# Reading a Helical Interface: A Minibinder against an OstA-like Domain

A tryptophan on a loop is the most distinctive residue of this site. It belongs to the target, an organic solvent tolerance-like N-terminal domain-containing protein from Asticcacaulis. The binder is a 75-residue minibinder that meets it with two helices.

Target sequence: MRTIITTLTLLAFLPTAATAATFSIDELAPGEGHEGDCYTWMAREGSAVDESRAIFEDVGGRAYIKIDGEVFSLHASGGDRGEERSTAKFENKMAALTVVEDVTIEQASGADNWGAYLVKGKLKVTFQDRTQTVRVKGKSVCEAPERSSVPSDRKRPEGSKPPAAPSPSQPGS

Starting design: MTLEELEAQAADLYRQFVQQIREVRRLYEDEGLPKKEAFRMVLRLRKEYAKKYVVVDAKIAEAEIAQAAANGQGQ

Folding the sequences together gives this model.
């Protein structure tokens, strides 16, 4: 009786893609994003849910992100904005920058938050062929006050002109 | 169509969107629109705005690329 047991253990040598030094996604300072009344801001999931911690602003047709200390304006190029889940794709082709937003939507509590909603999910950021995925949380707000507290055009792009235009309440959003 | 004209179109879309949001607020605050219905209307308005903006913004993106190329900005 002859029993030949050949145990062939082949560990496939998976190339571990080195976690290359990548770009930094920085917090947006005041004035580095939206100028209008309606926008969604997003901070890192681990940070405070505070607009001052935002790393990304989605203004519908435009978005803003800060990479390695430089603010980029992005153009909408796709997505499906649902009632429970919202996806959006934004690009700045000249910077080889793409952001894919994929978030779930929850109605904000409280009577004063009638039109606000919370978002939670992820941003997939591709910058010059390098990709990061960041988990985020944030809030969509639309602070469009009536006549009682703000003149009708105070938060509109006063002093903004078409030629100078990164703001969503201006051209290009 | 010029970049300036396209940007004016985009600004008009945004202005219309904000005005629609203000109307939902009025319905909610003054006419008893339920909060859940107001929320759904806001989400629908945002979706409709985004769809319209993508059309204009695609043209703006192309115009910005062409302008940057003409300026010779170190490419």
């Amino acid at each position: 009786m002859r029993t030949i047991i050949t145990t062939l253990t082949l560990l496939a040598f998976l190339p571990t893609a080195a976690t290359a030094a990548t770009f930094s996604i920085d917090e947006l300072a005041p004035g580095e994003g939206h100028e209008g009344d309606c926008y969604t801001w997003m901070a890192r999931e681990g940070s405070a849910v505070d607009e001052s911690r935002a790393i990304f602003e989605d203004v519908g047709g435009r978005a803003y992100i800060k990479i390695d200390g430089e603010v980029f304006s992005l153009h909408a190029s796709g997505g499906d904005r649902g009632e429970e889940r919202s996806t959006a794709k934004f690009e700045n082709k000249m910077a080889a920058l793409t952001v894919v937003e994929d978030v779930t939507i929850e109605q904000a509590s409280g009577a004063d938050n009638w039109g606000a909603y919370l978002v939670k999910g992820k941003l997939k950021v591709t910058f010059q062929d390098r990709t990061q995925t960041v988990r985020v949380k944030g809030k969509s707000v639309c602070e469009a006050p009536e006549r009682s507290s703000v003149p009708s055009d105070r938060k509109r792009p006063e002093g903004s002109k078409p030629p100078a235009a990164p703001s969503p309440s201006q051209p290009g959003s | 169509m010029t970049l300036e004209e396209l940007e004016a179109q985009a600004a008009d879309l945004y202005r219309q969107f904000v005005q629609q949001i203000r109307e939902v607020r009025r319905l909610y605050e003054d006419e008893g629109l339920p909060k859940k219905e107001a929320f759904r209307m806001v989400l629908r308005l945002r979706k409709e705005y985004a769809k319209k903006y993508v059309v204009v913004d695609a043209k703006i993106a192309e115009a910005e690329i062409a302008q940057a190329a003409a300026n010779g900005q170190g490419q």

That tryptophan is W114. In the starting model the binder surrounds it with I21, V24, R25 and Y28 from helix 1, and K35 and V42 from helix 2. Further along helix 2, F39 and L43 lie against target I105 and Y117, A50 sits by target R81, and D57 reaches target R62 and H75. On helix 1, Y14 and F17 cover target C38.

Every structure and every outcome here is computed, not measured. Each variant below is compared with the current lead, which at first is the starting design.

## The C38 edge and the A76 strand

What does F17->V do on helix 1, where the binder faces target C38?

Result: the variant is predicted to bind much worse, and the current lead stays. In the lead, the F17 ring rests against target C38. With V17 the model no longer settles on a trustworthy pose, so no new contacts can be read. A likely reason is that valine is smaller and has no aromatic ring, leaving C38 less well covered.

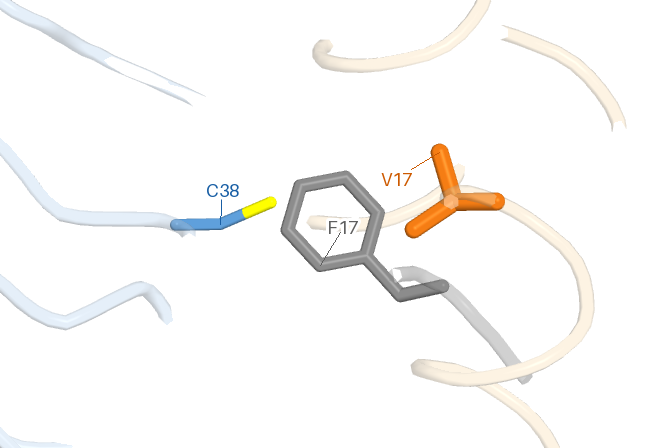
Close-up of F17->V near target C38, with the old side chain in gray, the new one in orange and the target's residues in blue. The close-ups each come from a single predicted structure, whose polar contacts are dashed; the discussion ignores those that don't recur across predictions.

What does V54->I do on helix 2, beside target A76?

Result: the predicted effect is neutral, and the lead is unchanged. V54 only grazes target A76, while I54 makes fuller contact with it. The binder shifts slightly in the model, and R46 now hydrogen-bonds target S140 instead of sitting near the like-charged R81. Isoleucine is just one carbon larger than valine, which probably explains why so little changes.

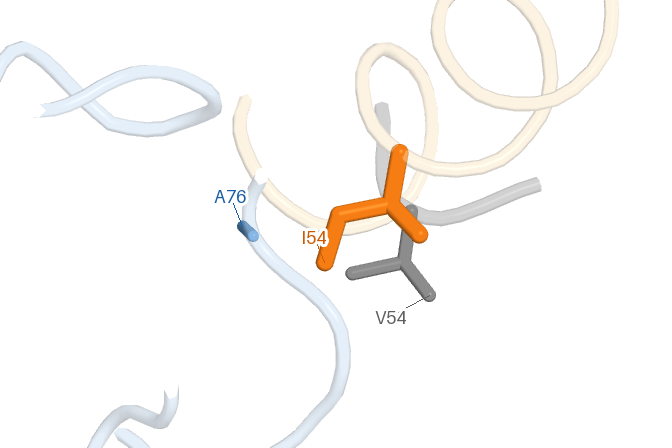
Close-up of V54->I beside target A76.

## The I105 and Y117 patch

What does F39->Y do, adding a hydroxyl to a ring on helix 2?

Result: the variant comes out level with the current lead in the prediction, so the lead is kept. F39 touches target I105, Q107 and Y117. Y39 keeps Q107 and Y117, gives up I105, and its side chain gains a hydrogen bond to the backbone of Q107. The new polar contact may roughly offset the lost greasy one.

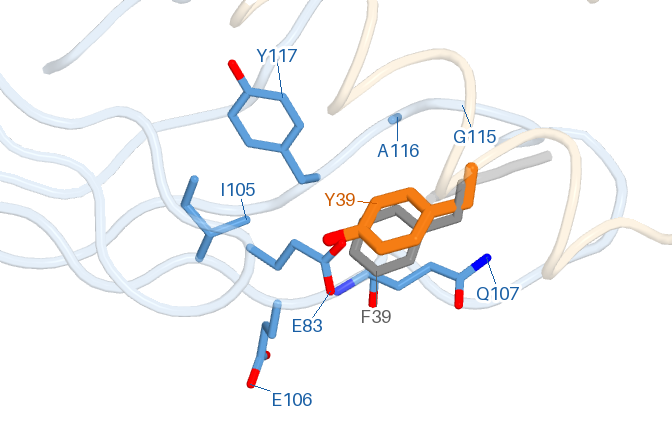
Close-up of F39->Y, with target residues I105, Q107 and Y117 among those drawn.

One turn along, what does L43->A do?

Result: this substitution is predicted to diminish binding greatly, and the lead stays as it was. L43 lies against target E83, I105 and Y117. With A43 the model gives no reliable placement of the binder. The inference is that alanine's short side chain cannot fill the space that leucine occupies against these residues.

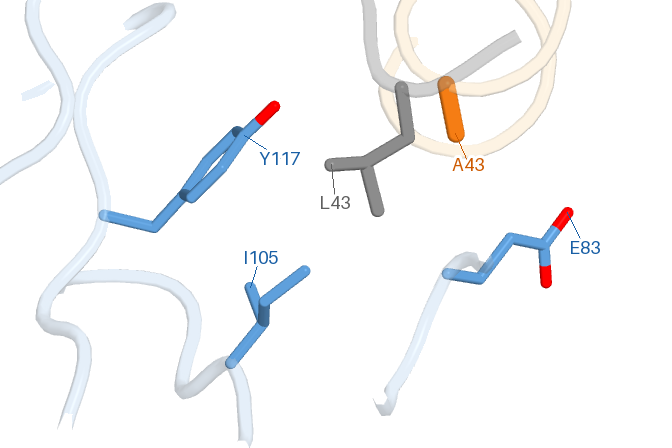
Close-up of L43->A near target E83, I105 and Y117.

## Charge at D37, polarity at H75

What does R22->E do on helix 1, reversing the charge that faces target D37?

Result: the variant comes out behind in the prediction, and the lead is retained. R22 forms a salt bridge with target D37 and also touches A144. E22 has no salt bridge and only grazes A144, and the binder shifts. The probable reason is charge: glutamate and D37 are both negative, so attraction gives way to repulsion.

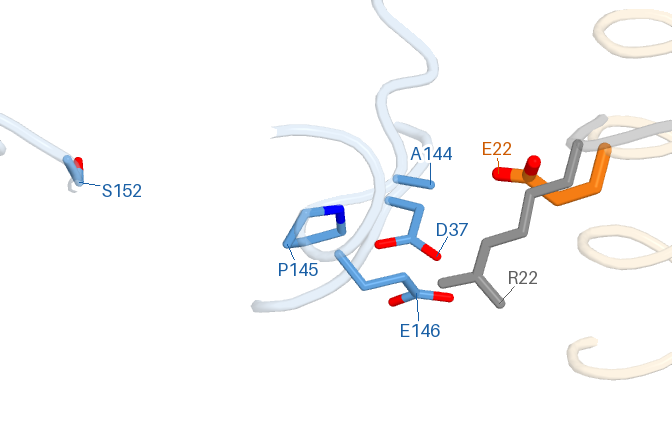
Close-up of R22->E, with target residues D37 and A144 among those drawn.

What does D57->L do on helix 2, where the binder reaches target R62 and H75?

Result: the predicted effect is strongly negative, and the lead does not change. D57 has a salt bridge with target R62, a hydrogen bond to H75 and another to the backbone of A76. L57 keeps only its contact with H75. The pose moves, and the K35 backbone loses its hydrogen bond to target Q107. Leucine's side chain cannot hydrogen-bond, which plausibly leaves polar H75 poorly matched.

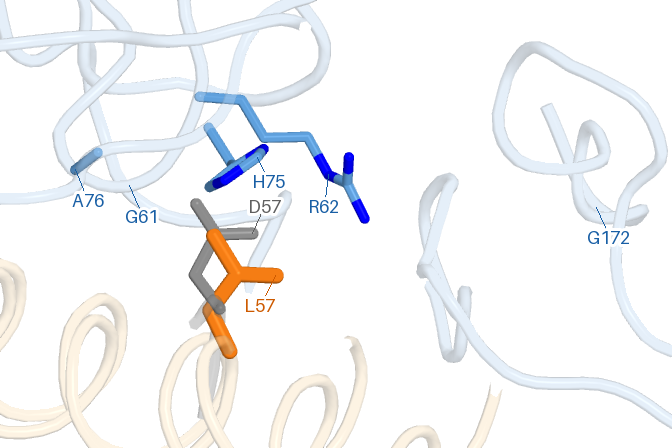
Close-up of D57->L, with target residues R62, H75 and A76 among those drawn.

## From Q107 across to W114 and back

What does K36->R do, exchanging one positive side chain for another at the edge of helix 2?

Result: no real change is predicted, and the lead stands. Both K36 and R36 come only marginally close to target Q107. Elsewhere, R46 moves away from target R81 and hydrogen-bonds T40 and S140. With the charge kept and so little contact at this position, a neutral outcome is unsurprising.

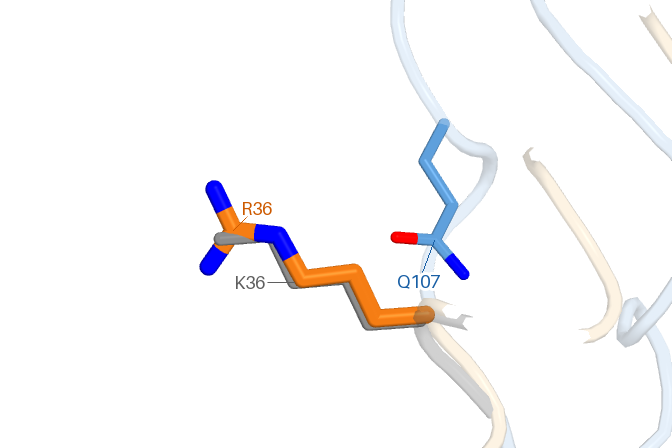
Close-up of K36->R near target Q107.

What does V42->L do against target W114?

Result: the variant is predicted to bind worse, so the lead is kept. V42 touches target W114; L42 still touches it and adds G115, while the whole pose shifts. On contacts alone this looks like a small gain, so the contacts do not explain the drop. Leucine's extra bulk may be awkward here, but that is only a guess.

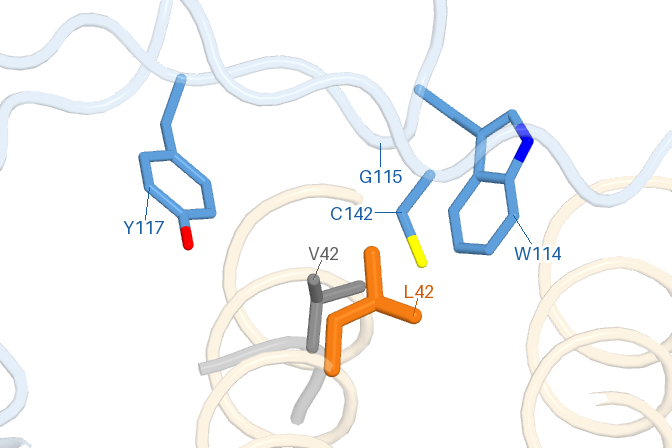
Close-up of V42->L, with target residues W114 and G115 among those drawn.

Back at position 43, what does L43->Y do, going larger instead of smaller?

Result: this substitution is predicted to bind much worse, and the lead remains. Y43 keeps L43's contacts with target E83, I105 and Y117, and adds G82, including a hydrogen bond to its backbone. But the binder shifts: Y14 loses its hydrogen bond to the backbone of D37, the K35 backbone loses its bond to Q107, and K35 leaves W114. A plausible reading is that the bulkier tyrosine gains locally while disturbing contacts elsewhere.

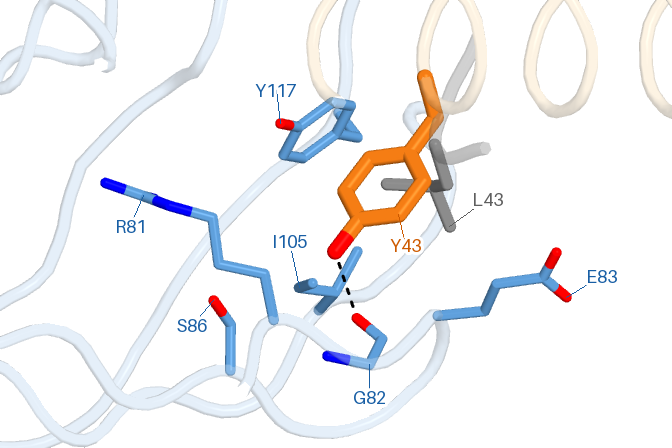
Close-up of L43->Y, with target residues G82, E83, I105 and Y117 among those drawn.

What does F39->W do, placing the largest aromatic side chain at position 39?

Result: the variant falls far behind in the prediction, and the lead is unchanged. F39's contacts with target I105, Q107 and Y117 cannot be compared with new ones, because the model offers no dependable pose for W39. Tyrosine, close to phenylalanine in size, is tolerated here, so tryptophan's extra bulk is the likelier problem.

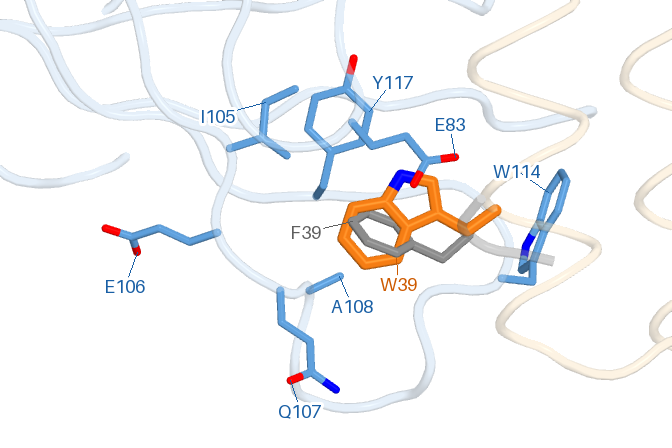
Close-up of F39->W, with target residues I105, Q107 and Y117 among those drawn.

## Around R81

What does A50->F do on helix 2, where a small side chain sits beside target R81?

Result: the variant is predicted to bind much better and becomes the current lead. A50 touches only R81. F50 keeps that contact and adds target G61, A76, G78 and G79. Around it, K47 gains a salt bridge with target D80, Y53 reaches A76 and V54 reaches S77, while K35 loses W114. The likely reason is size: a large aromatic side chain covers target surface that alanine cannot reach.

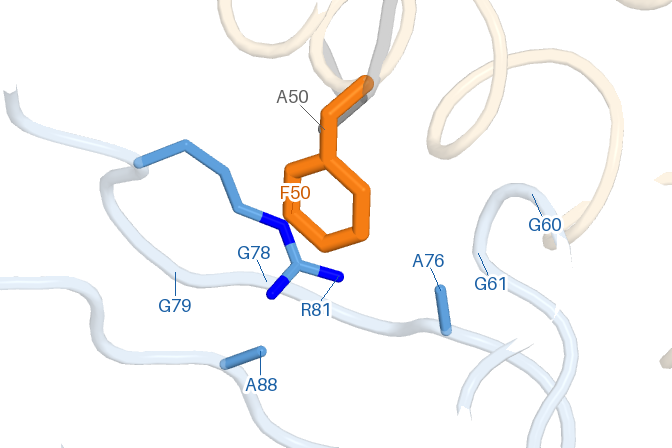
Close-up of A50->F, with target residues G61, A76, G78, G79 and R81 among those drawn.

## Helix 1 near D37, and H75 again

With F50 in place, what does V18->A do on helix 1?

Result: the predicted effect is strongly negative, and the F50 design remains the lead. V18 makes only slight contact with target D37 and A144, and A18 makes none that lasts. R44 gains a salt bridge with target E83, but F50 loses G61, Y53 loses A76 and V54 loses S77. Alanine's smaller side chain may weaken the fit here, though V18's few contacts do not account for so large a drop.

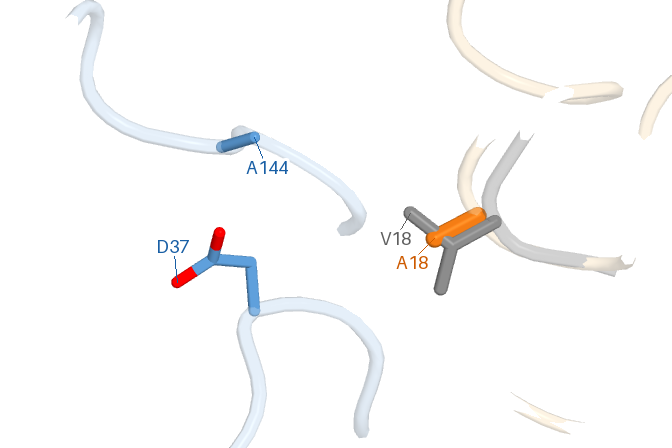
Close-up of V18->A near target D37 and A144.

What does D57->H do, putting a ring where the aspartate was?

Result: the variant comes out ahead in the prediction and becomes the current lead, now carrying F50 and H57. The salt bridge with target R62 and the hydrogen bond to the A76 backbone are gone. H57 still hydrogen-bonds H75, and now also lies against G61 and R62. Nearby, F50 swaps G61 for F90, and Y53 gains G60 as Y49 loses it. Y14 gains G36, while F39 loses I105. The inference is that histidine's larger ring covers more surface while remaining polar enough for H75.

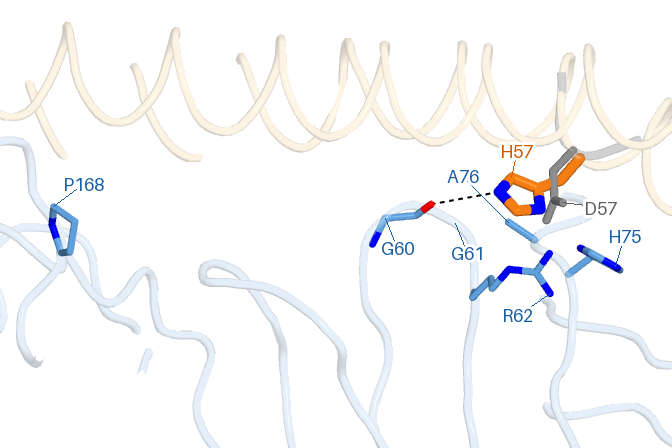
Close-up of D57->H, with target residues G61, R62, H75 and A76 among those drawn.

What does H57->N do at the same position, keeping polarity but removing the ring?

Result: this variant is predicted to bind worse, and H57 stays in the lead. N57 hydrogen-bonds target H75 and the backbone of A76, but no longer touches G61 or R62. F39 regains I105, Y49 regains G60, and the K35 side chain hydrogen-bonds the A108 backbone. Against that, F50 loses F90, Y53 loses G60 and I60 loses H75. Asparagine's smaller, non-aromatic side chain probably covers too little.

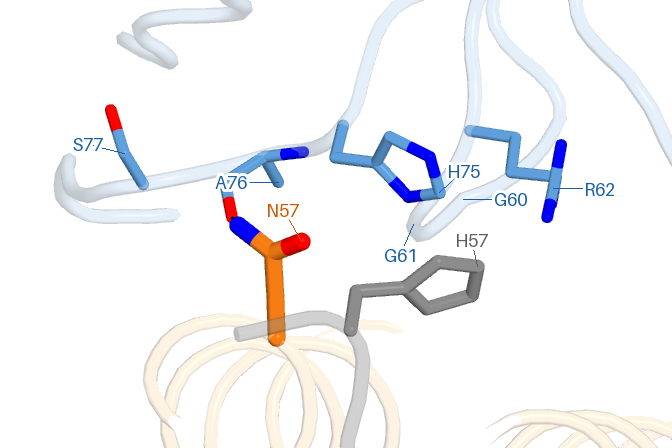
Close-up of H57->N, with target residues G61, R62, H75 and A76 among those drawn.

## C38, W114 and the H75 end

What does V18->F do, enlarging the side chain near target C38?

Result: the prediction shows no meaningful difference, and the lead holds. In this lead V18 touches target C38; F18 touches C38 and D37. R46 gains a hydrogen bond to S140 but leaves R81. The extra local contact brings no predicted advantage, and the contact changes do not say why.

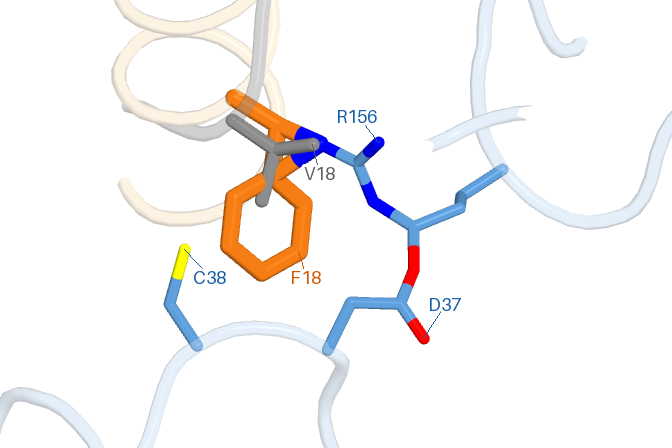
Close-up of V18->F near target D37 and C38, with the old binder laid onto the new pose.

What does V24->I do against target W114?

Result: binding is predicted to stay about the same, so the lead is kept. V24 and I24 both rest against W114, and the only other change is that R22 now touches target E146. The two side chains are both greasy and differ by one carbon, which fits a neutral outcome.

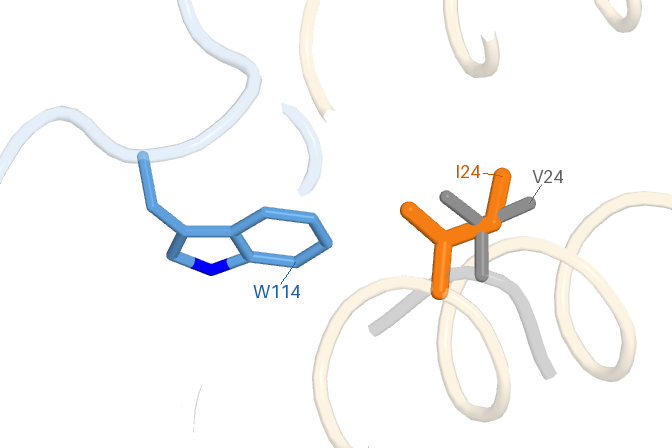
Close-up of V24->I against target W114.

What does E64->K do near the end of helix 2, by target H75?

Result: the substitution is predicted to diminish binding, and the lead is not replaced. E64 hydrogen-bonds H75, whereas K64 has no lasting contact with the target. Y53 takes up a hydrogen bond to H75 and K35 regains W114, but Y14 loses its bond to the C38 backbone and its contact with V59, and F50 loses F90. The loss of E64's own polar contact is the simplest explanation.

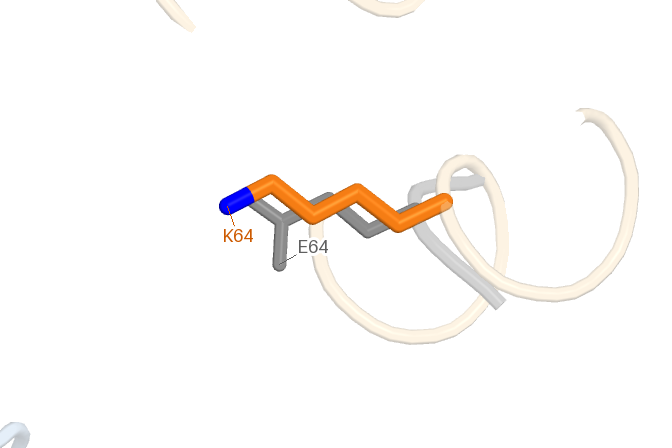
Close-up of E64->K, with the old binder laid onto the new pose and no target residue close enough to be drawn.

## The design that leads at the end

The best design is the starting sequence with A50->F + D57->H. It is predicted to bind much better than the start, and its modelled interface is confident.

Final design: MTLEELEAQAADLYRQFVQQIREVRRLYEDEGLPKKEAFRMVLRLRKEYFKKYVVVHAKIAEAEIAQAAANGQGQ

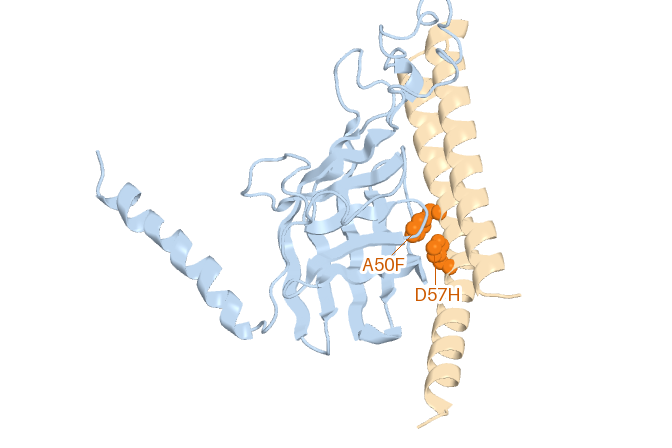
The whole final complex, with the target in pale blue, the binder in pale orange and the side chains that differ from the start as orange spheres.

## What this target wants from a binder

The predictions favor greasy side chains of well-judged size around W114, I105 and Y117. At 24, valine and isoleucine do equally well; at 42, valine is favored over leucine. Position 43 wants leucine, since both a smaller and a larger side chain fare much worse. Position 39 accepts phenylalanine or tyrosine, but not tryptophan.

Near C38, keep phenylalanine at 17. Position 18 tolerates valine or phenylalanine, while alanine is predicted to cost a great deal, for reasons the contacts leave unclear.

Around R81 and the neighboring glycines, a large aromatic side chain at 50 brings the biggest predicted gain. Facing H75, position 57 favors a side chain that is both polar and broad: histidine comes out ahead of aspartate and asparagine, and leucine does badly. Glutamate at 64 is favored over lysine.

Charge matters too. At 22, near acidic D37 and E146, the predictions favor arginine over glutamate.

Avoid trimming the greasy contacts, placing a purely greasy side chain against H75, or judging a substitution by its new contacts alone. L43->Y and V42->L both gain local contacts and still come out behind in the prediction.